Side-chain replacements in a minibinder against MraZ

The target is the transcriptional regulator MraZ from Desulfocurvibacter africanus.

Target sequence: MFRGRSLRNIDAKGRLMIPPEFRDQVIAAAPEGKLVLTNYDEAISCYPLSAWEEIELKLSQLKNPPLKVRTFLRFFLGGAQEVTLDSQGRILVPPTLREYAGLDKELYLVGMGVKFEIWDKSRHDEQILSQVHEDCSEAIAATGIEVSL

Starting binder sequence: HYYGNMASAVRGLEALLRAVRALLAEVRREGGNPAIERLIERSEERVEQVLAEARAGEVSLRLVNAFLWWQGRDFNFLRRAHRQDRRRRRRARQ

The two are predicted to dock like this:
């Protein structure tokens, strides 16, 4: 699984070095080194191809979804682009996804279990680090999950 | 995570490959969803590749254990997806 957070830089061409621990997880999930990147939550969600195929299969089972769901599918599935780890452990982040996420130079890569996220550092600091003060214990318990934080 | 040495991990890969092949045979015999069948075929190919590399000493124990975590999760998903699809087909015939 993908764990932890690391600071990385993206170059002017959109190339991003993937941390060694995340590279290992990508190869373990998809030996071809294939990822699917898409826009989500003002960032980029990155799935190994096998995890993405699970999502695709589940979503393909929706019958006549309402407009709100179809709009989401156009955004989430329609924004999805496959990339491959190169021999140096880099990916090329597509221009449309860089624009959506507002990527400048400094990025956080955030492990989220079966995916990782690419955040512009300033956007991450503003939307995540400055917002973490809110106590979510009650909201987590309401899902039926018991965890000691 | 699962195995402390490569010999045991190779036996784990062999067991997973047998399970994936059995599920694929079941899906083909029942004429199930082609999308599920294709995903199981891709899973078989991945397990075959990593098993060959592990036997040849071309991958680390750490990578094989990580692979088994991911592919075990994938197998459980595909098995549940097949069972759900089979139930839907049985209800649609009534």
């Amino acid at each position: 699984m993908f764990r932890g957070r690391s600071l990385r830089n993206i170059d002017a061409k959109g190339r991003l070095m993937i941390p060694p621990e995340f590279r290992d997880q990508v190869i373990a999930a998809a030996p071809e080194g294939k990822l699917v990147l898409t826009n989500y939550d003002e960032a980029i969600s990155c799935y190994p191809l096998s995890a993405w195929e699970e999502i695709e299969l589940k979503l393909s089972q929706l019958k006549n979804p309402p407009l709100k769901v179809r709009t989401f599918l156009r955004f989430f599935l329609g924004g999805a682009q496959e990339v491959t780890l190169d021999s140096q452990g880099r990916i090329l982040v597509p221009p449309t996804l860089r624009e959506y996420a507002g990527l400048d130079k400094e990025l956080y890569l955030v492990g989220m279990g079966v995916k990782f996220e690419i955040w512009d550092k300033s956007r991450h600091d503003e939307q995540i680090l400055s917002q973490v003060h809110e106590d979510c214990s009650e909201a987590i318990a309401a899902t039926g999950i018991e965890v000691s934080l | 995570h699962y195995y402390g040495n490569m010999a045991s991990a190779v036996r784990g890969l062999e067991a997973l490959l047998r399970a994936v092949r059995a599920l694929l045979a079941e899906v083909r015999r029942e004429g199930g969803n082609p999308a599920i069948e294709r995903l199981i075929e891709r899973s078989e190919e991945r397990v075959e590749q990593v098993l060959a590399e592990a036997r040849a000493g071309e991958v680390s124990l750490r990578l094989v254990n990580a692979f088994l975590w991911w592919q075990g999760r994938d197998f459980n998903f595909l098995r549940r997806a097949h069972r759900q699809d089979r139930r839907r087909r049985r209800r649609a015939r009534q």

All structures and binding outcomes here are computed, not measured.

Trial 1. Problem: The binder's Arg38 (helix 2) has no lasting target contact, while Leu63 (helix 3) rests on target Ile27 and Ala28. What follows from changing arginine 38 to alanine and leucine 63 to glutamate? Solution: Predicted affinity falls, so the starting binder remains the working design. Neither new residue holds a contact. Glutamate probably suits this nonpolar patch poorly, though the two effects are not separated.

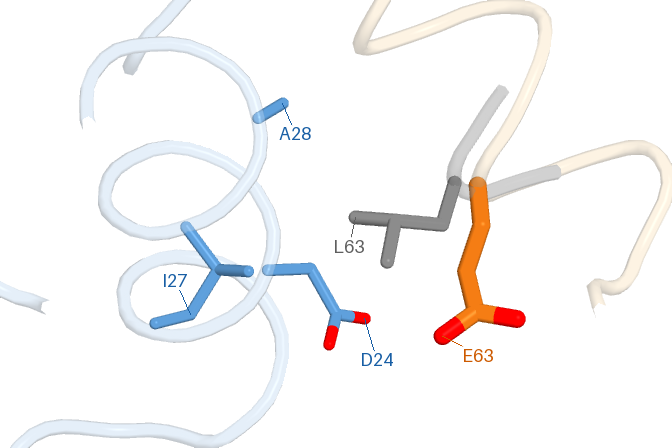
Leucine 63 to glutamate near target Asp24, Ile27 and Ala28, with the old side chain gray, the new one orange and target residues blue. In every panel, a dashed line is a polar contact in that particular model; the text counts only contacts that most of the models share.

Trial 2. Problem: Binder Trp70 (helix 3) lies against target Phe2, Ala28, Ala29, Pro48 and Val114 and hydrogen-bonds to Gln25. How does tryptophan 70 to isoleucine fare? Solution: It underperforms badly in silico, and no reliable binding arrangement emerges. Isoleucine probably cannot fill this broad, nonpolar site, and its side chain forms no hydrogen bonds.

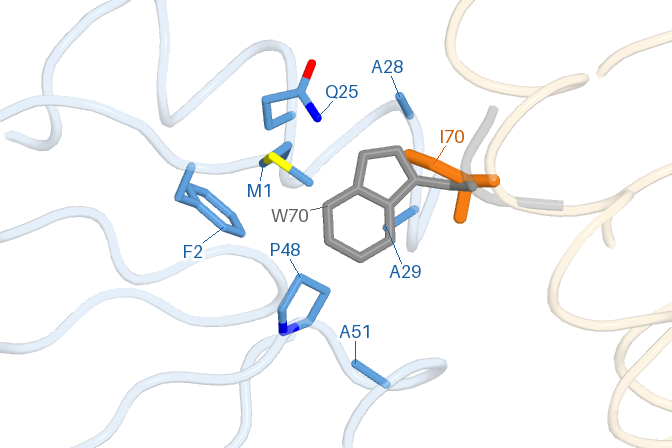
Tryptophan 70 to isoleucine among target Phe2, Gln25, Ala28, Ala29 and Pro48.

Trial 3. Problem: In binder helix 3, Gln71 hydrogen-bonds to the target's Ala29 backbone, and Phe77 covers target Glu54, Leu57 and Lys58. What do glutamine 71 to methionine and phenylalanine 77 to methionine do together? Solution: Predicted affinity falls. Met71 makes no lasting contact and Met77 keeps only Glu54. Binder Arg42 also loses its salt bridge to target Glu53. These losses may outweigh some new packing elsewhere.

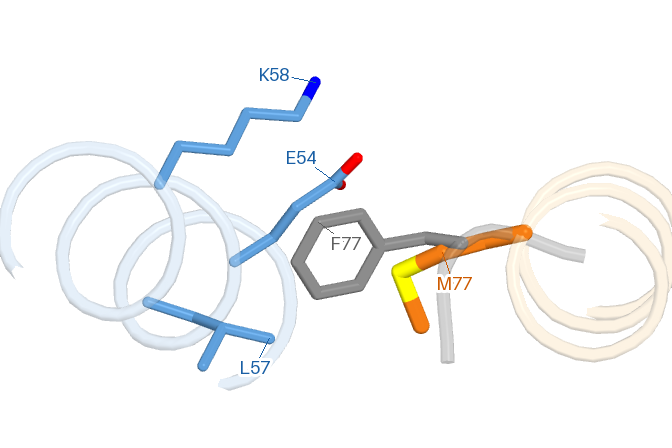
Phenylalanine 77 to methionine beside target Glu54, Leu57 and Lys58.

Trial 4. Problem: Binder Arg46 (helix 2) leans on target Pro31, and Arg62 (helix 3) forms a salt bridge with target Asp24. What happens with arginine 46 to glutamate plus arginine 62 to isoleucine? Solution: Predicted affinity falls sharply, leaving the binder's placement uncertain. Removing two positive charges and adding a negative one probably suits this acidic surface badly, but neither replacement can be singled out.

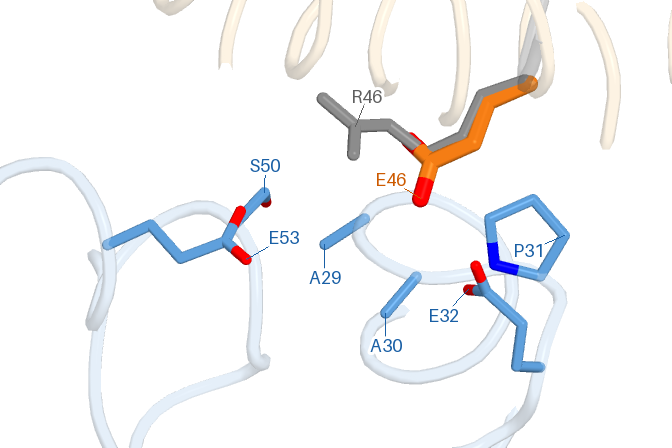
Arginine 46 to glutamate, overlaid on the earlier pose near target Pro31, Glu32 and Glu53.

Trial 5. Problem: Binder Gln49 (helix 2) grazes target Pro31. What is the effect of glutamine 49 to isoleucine? Solution: The variant outperforms in silico and becomes the working design. Ile49 has no consistent target contact, so the contacts do not explain the gain.

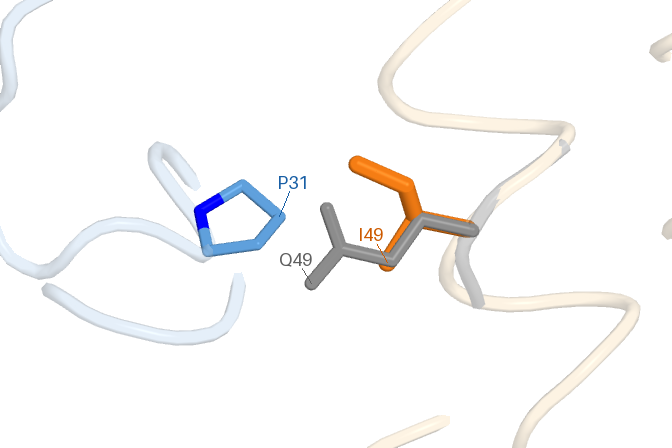
Glutamine 49 to isoleucine near target Pro31.

Trial 6. Problem: Binder Gln71 hydrogen-bonds to the backbone of target Ala29. How does glutamine 71 to asparagine compare? Solution: Predicted affinity holds steady, and the working design keeps glutamine. The shorter Asn71 only brushes target Ala28, suggesting that the hydrogen bond is dispensable.

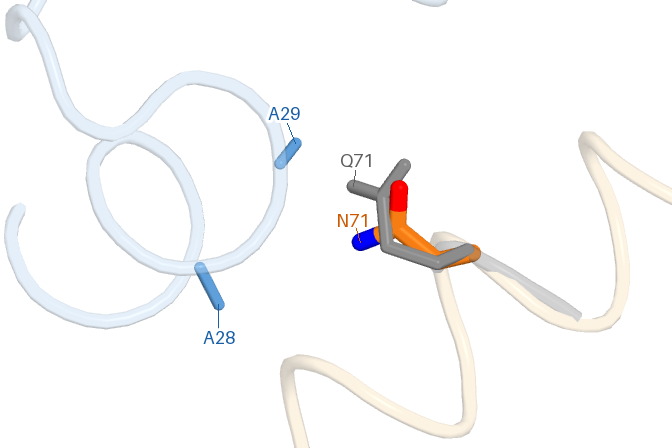
Glutamine 71 to asparagine beside target Ala28 and Ala29.

Trial 7. Problem: Binder Arg42 (helix 2) lies along target Glu53 and forms a salt bridge with it. What does arginine 42 to isoleucine do? Solution: Predicted affinity falls steeply. Ile42 makes no lasting contact, binder Ile36 and Leu39 leave target Leu57, and Leu39 also leaves Glu53. The charge pair likely holds this stretch of helix against the target.

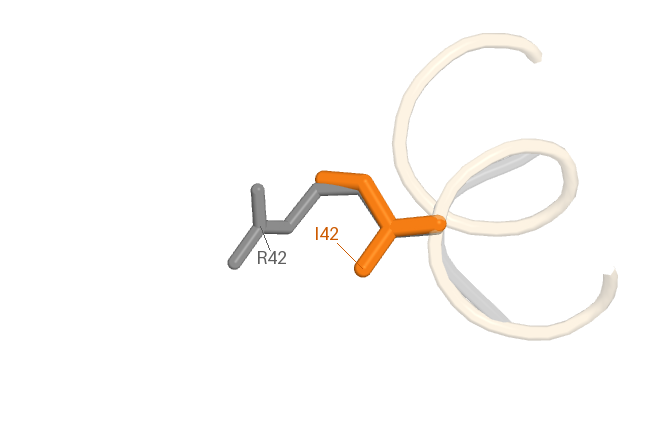
Arginine 42 to isoleucine, with the old binder overlaid on the new pose and no target residue close enough to draw.

Trial 8. Problem: The ring of binder Phe77 spans target Glu54, Leu57 and Lys58. How does phenylalanine 77 to asparagine perform? Solution: It underperforms in silico. Asn77 touches and hydrogen-bonds to Glu54 but misses the other two. Broad nonpolar coverage seems worth more here than one polar bond.

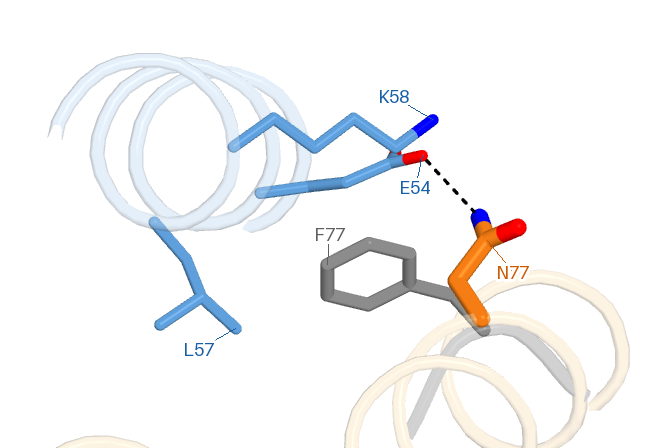
Phenylalanine 77 to asparagine beside target Glu54, Leu57 and Lys58.

Trial 9. Problem: Binder Asp74 (helix 3) holds no consistent target contact. What comes of aspartate 74 to phenylalanine? Solution: Predicted affinity rises, and Phe74 joins the working design. Its ring settles against target Ser50 and Glu53, while binder Arg46 gains salt bridges to target Glu32 and Glu53. Added packing and removal of a negative charge near glutamates may both help.

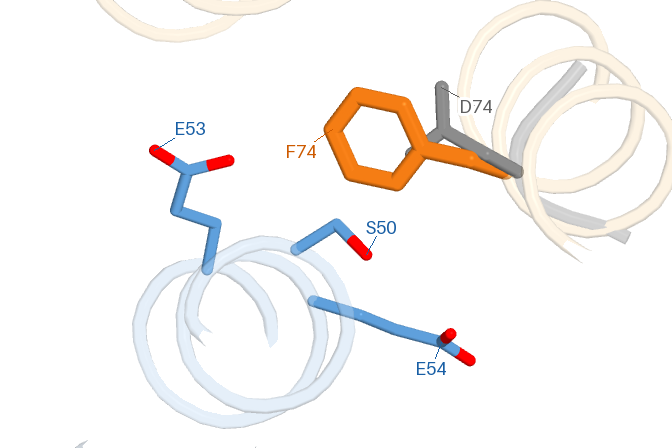
Aspartate 74 to phenylalanine near target Ser50, Glu53 and Glu54.

Trial 10. Problem: In binder helix 3, Ala66 skims target Gln25 and Ala28, while Phe67 rests on Ala28 and Pro31. What results from alanine 66 to aspartate with phenylalanine 67 to alanine? Solution: The pair outperforms in silico, and both are carried forward. Asp66 hydrogen-bonds to Gln25, and Ala67 retains Ala28. Binder Ile49 now meets Pro31, and Leu63 trades Ala28 for target Asp24. The bond or the repacking could contribute, but neither replacement is tested alone.

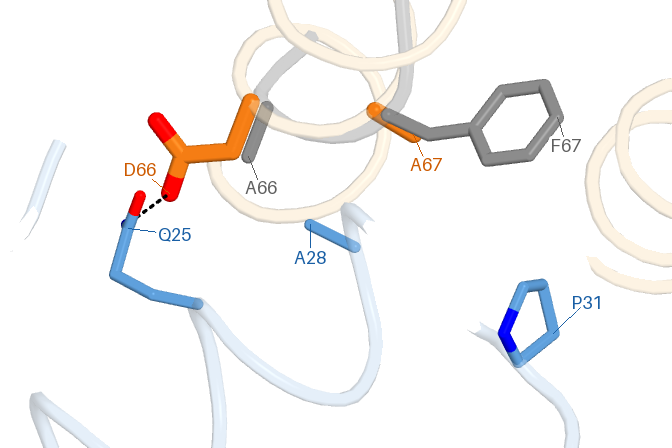
Phenylalanine 67 to alanine and alanine 66 to aspartate near target Gln25, Ala28 and Pro31.

Trial 11. Problem: Binder Asp66 hydrogen-bonds to target Gln25, and Phe74 sits on target Ser50 and Glu53. How do aspartate 66 to asparagine and phenylalanine 74 to tyrosine fare? Solution: Predicted affinity is essentially unchanged, so neither is adopted. Asn66 preserves the bond. Tyr74 touches target Ser50 and Glu54 and hydrogen-bonds to Glu53. Both resemble their predecessors, which may explain the tie.

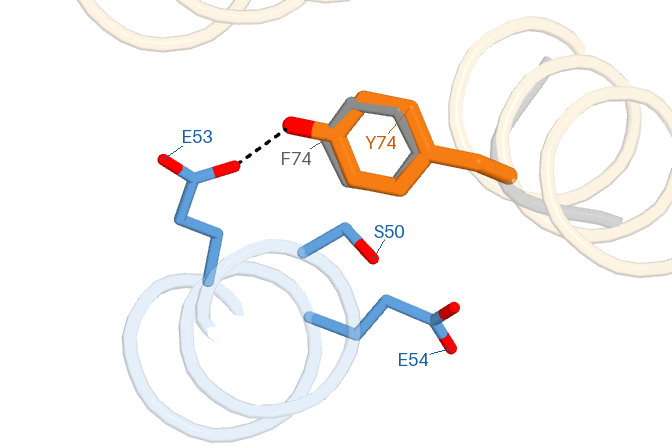
Phenylalanine 74 to tyrosine beside target Ser50, Glu53 and Glu54.

Trial 12. Problem: Binder Leu63 contacts target Asp24 and Ile27, while Arg88, further along helix 3, grazes target Gln61. What about leucine 63 to isoleucine with arginine 88 to threonine? Solution: The variant ties in silico, and the working design stands. Ile63 keeps only Asp24, and Thr88 has no lasting contact. Binder Arg62 regains a salt bridge to Asp24, perhaps offsetting the lost packing.

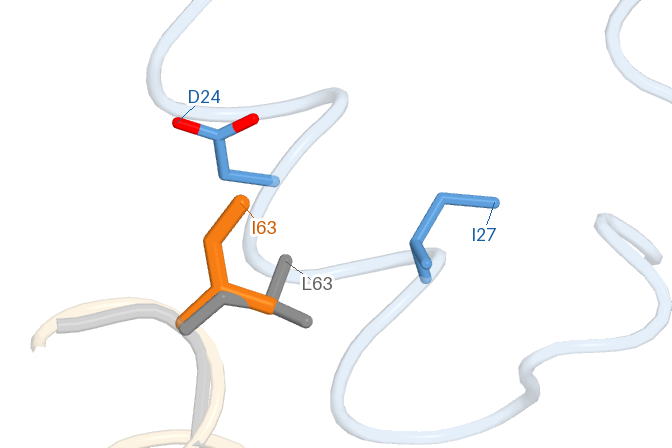
Leucine 63 to isoleucine beside target Asp24 and Ile27.

Trial 13. Problem: Binder Ile36 (helix 2) now only brushes target Leu57, and Phe74 covers target Ser50 and Glu53. What follows from isoleucine 36 to arginine and phenylalanine 74 to glutamine? Solution: Predicted affinity falls. Arg36 skims target Gln61, and Gln74 exchanges the ring's packing for a hydrogen bond to the Ser50 backbone. Lost nonpolar contact is a plausible cause, though either replacement could be responsible.

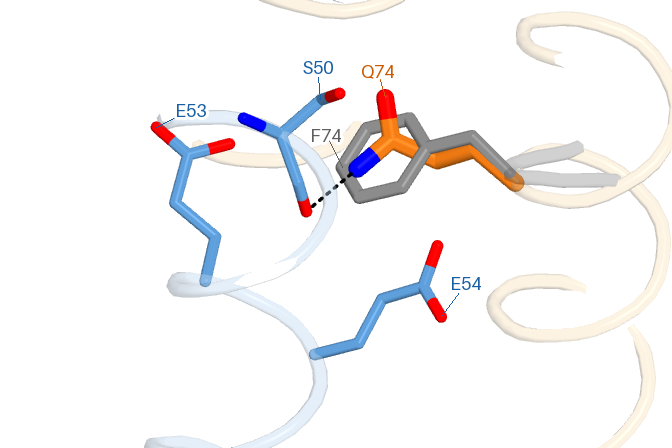
Phenylalanine 74 to glutamine near target Ser50, Glu53 and Glu54.

Trial 14. Problem: Binder Asp66 accepts a hydrogen bond from target Gln25. How does aspartate 66 to threonine compare? Solution: Predicted affinity stays level, and aspartate is retained. Thr66 rests on target Ala28 instead, and binder Leu63 shifts from target Ile27 to Ala28. Packing can apparently stand in for the bond.

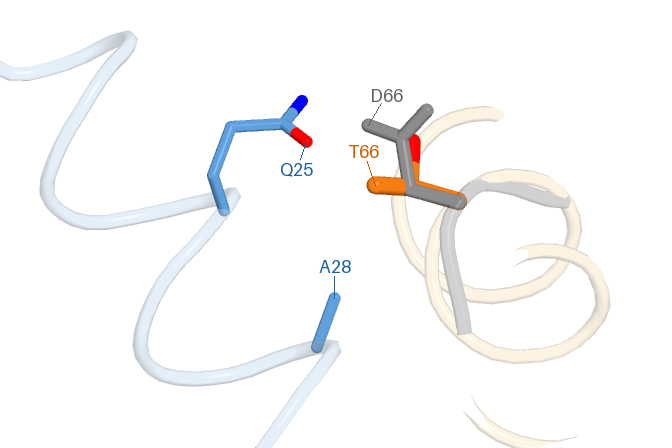
Aspartate 66 to threonine beside target Gln25 and Ala28.

Trial 15. Problem: Binder Arg46 touches target Pro31 and Ser50 and pairs with Glu32 and Glu53. Binder Arg73 (helix 3) pairs with target Glu54 and touches Val114. What do arginine 46 to lysine and arginine 73 to phenylalanine do? Solution: Together they underperform severely in silico, with no dependable placement on the target. Phenylalanine cannot form a salt bridge, and lysine may span two glutamates less well than arginine. Their separate costs are unknown.

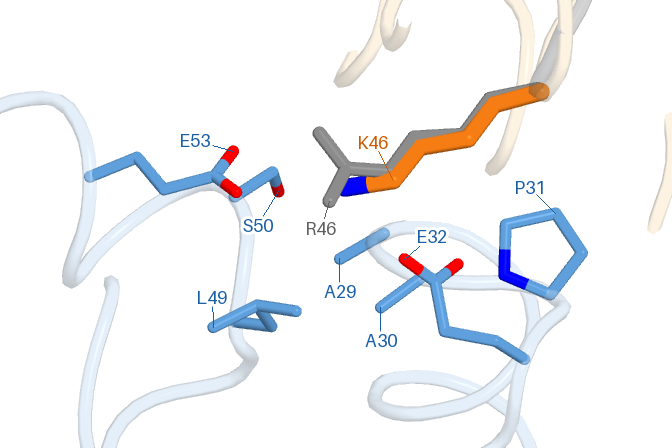
Arginine 46 to lysine, overlaid on the earlier pose near target Pro31, Glu32, Ser50 and Glu53.

Trial 16. Problem: Binder Phe74 lies against target Ser50 and Glu53. What is the result of phenylalanine 74 to isoleucine? Solution: The two are comparable in silico, and phenylalanine stays. Ile74 keeps Ser50, while binder Ile36, Val50 and Trp70 gain contacts with target Leu57, Pro31 and Met1, respectively. Nonpolar bulk appears sufficient without a ring.

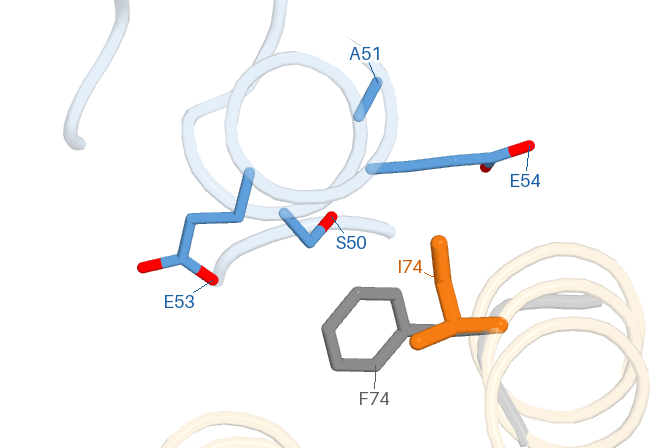
Phenylalanine 74 to isoleucine near target Ser50, Ala51, Glu53 and Glu54.

Trial 17. Problem: Binder Ala67 touches target Ala28. What happens with alanine 67 to tyrosine? Solution: Predicted affinity hardly moves, so alanine remains. Tyr67 likewise rests on Ala28, while binder Val50 reaches target Pro31 and Leu63 loses target Ile27. Side-chain size seems to matter little here.

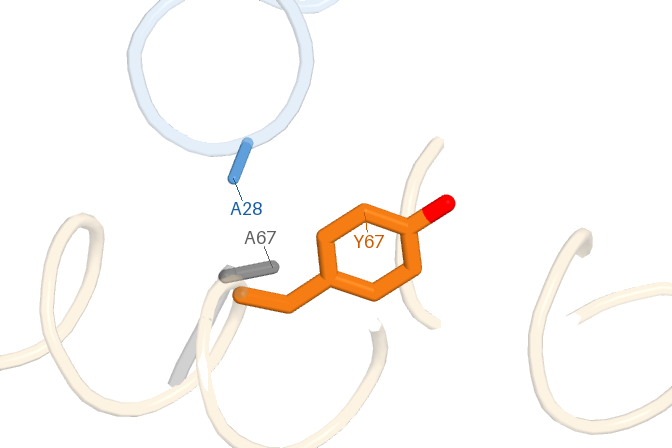
Alanine 67 to tyrosine beside target Ala28.

Trial 18. Problem: Binder Arg42 lies against target Glu53 in a salt bridge. How does arginine 42 to aspartate fare? Solution: Predicted affinity falls drastically, and no convincing complex emerges. Like isoleucine, aspartate cannot make this bridge, and it probably repels Glu53 as well.

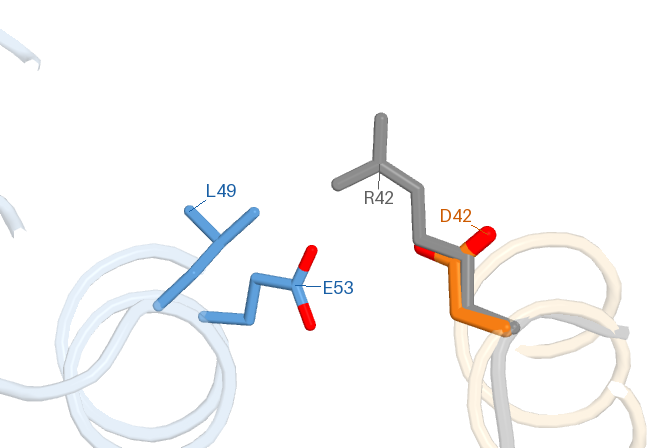
Arginine 42 to aspartate, overlaid on the earlier pose near target Leu49 and Glu53.

The best design is the working design from trial 10, carrying Ile49, Asp66, Ala67 and Phe74. It far outperforms the starting binder in silico, and its interface is predicted with confidence.

Final binder sequence: HYYGNMASAVRGLEALLRAVRALLAEVRREGGNPAIERLIERSEERVEIVLAEARAGEVSLRLVNDALWWQGRFFNFLRRAHRQDRRRRRRARQ

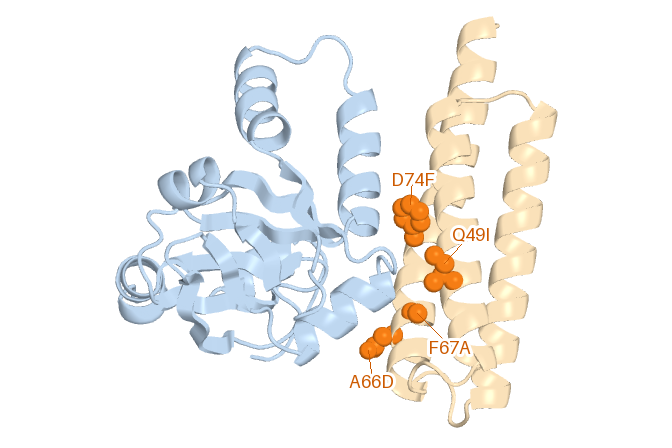
The final complex, with the target pale blue, the binder pale orange and side chains that differ from the start as orange spheres.

Against MraZ, the predictions favor nonpolar packing combined with positive charge facing the target's glutamates. On the binder, they favor tryptophan at 70 for the site around target Phe2, Ala28 and Pro48, phenylalanine at 77 over target Leu57, and arginine at 42 opposite target Glu53. Arginines at 46 and 73 also look worth keeping for their bridges to target Glu32, Glu53 and Glu54, although both were replaced only in paired trials.

Binder position 74 does best with phenylalanine, tyrosine or isoleucine against target Ser50. Position 63 appears to suit leucine or isoleucine, and isoleucine is favored over glutamine at 49. Positions 66, 67 and 71 allow some variety. The predictions argue against swapping Trp70 or Phe77 for smaller side chains, removing the arginines that pair with glutamates, or placing acidic residues near target Glu53.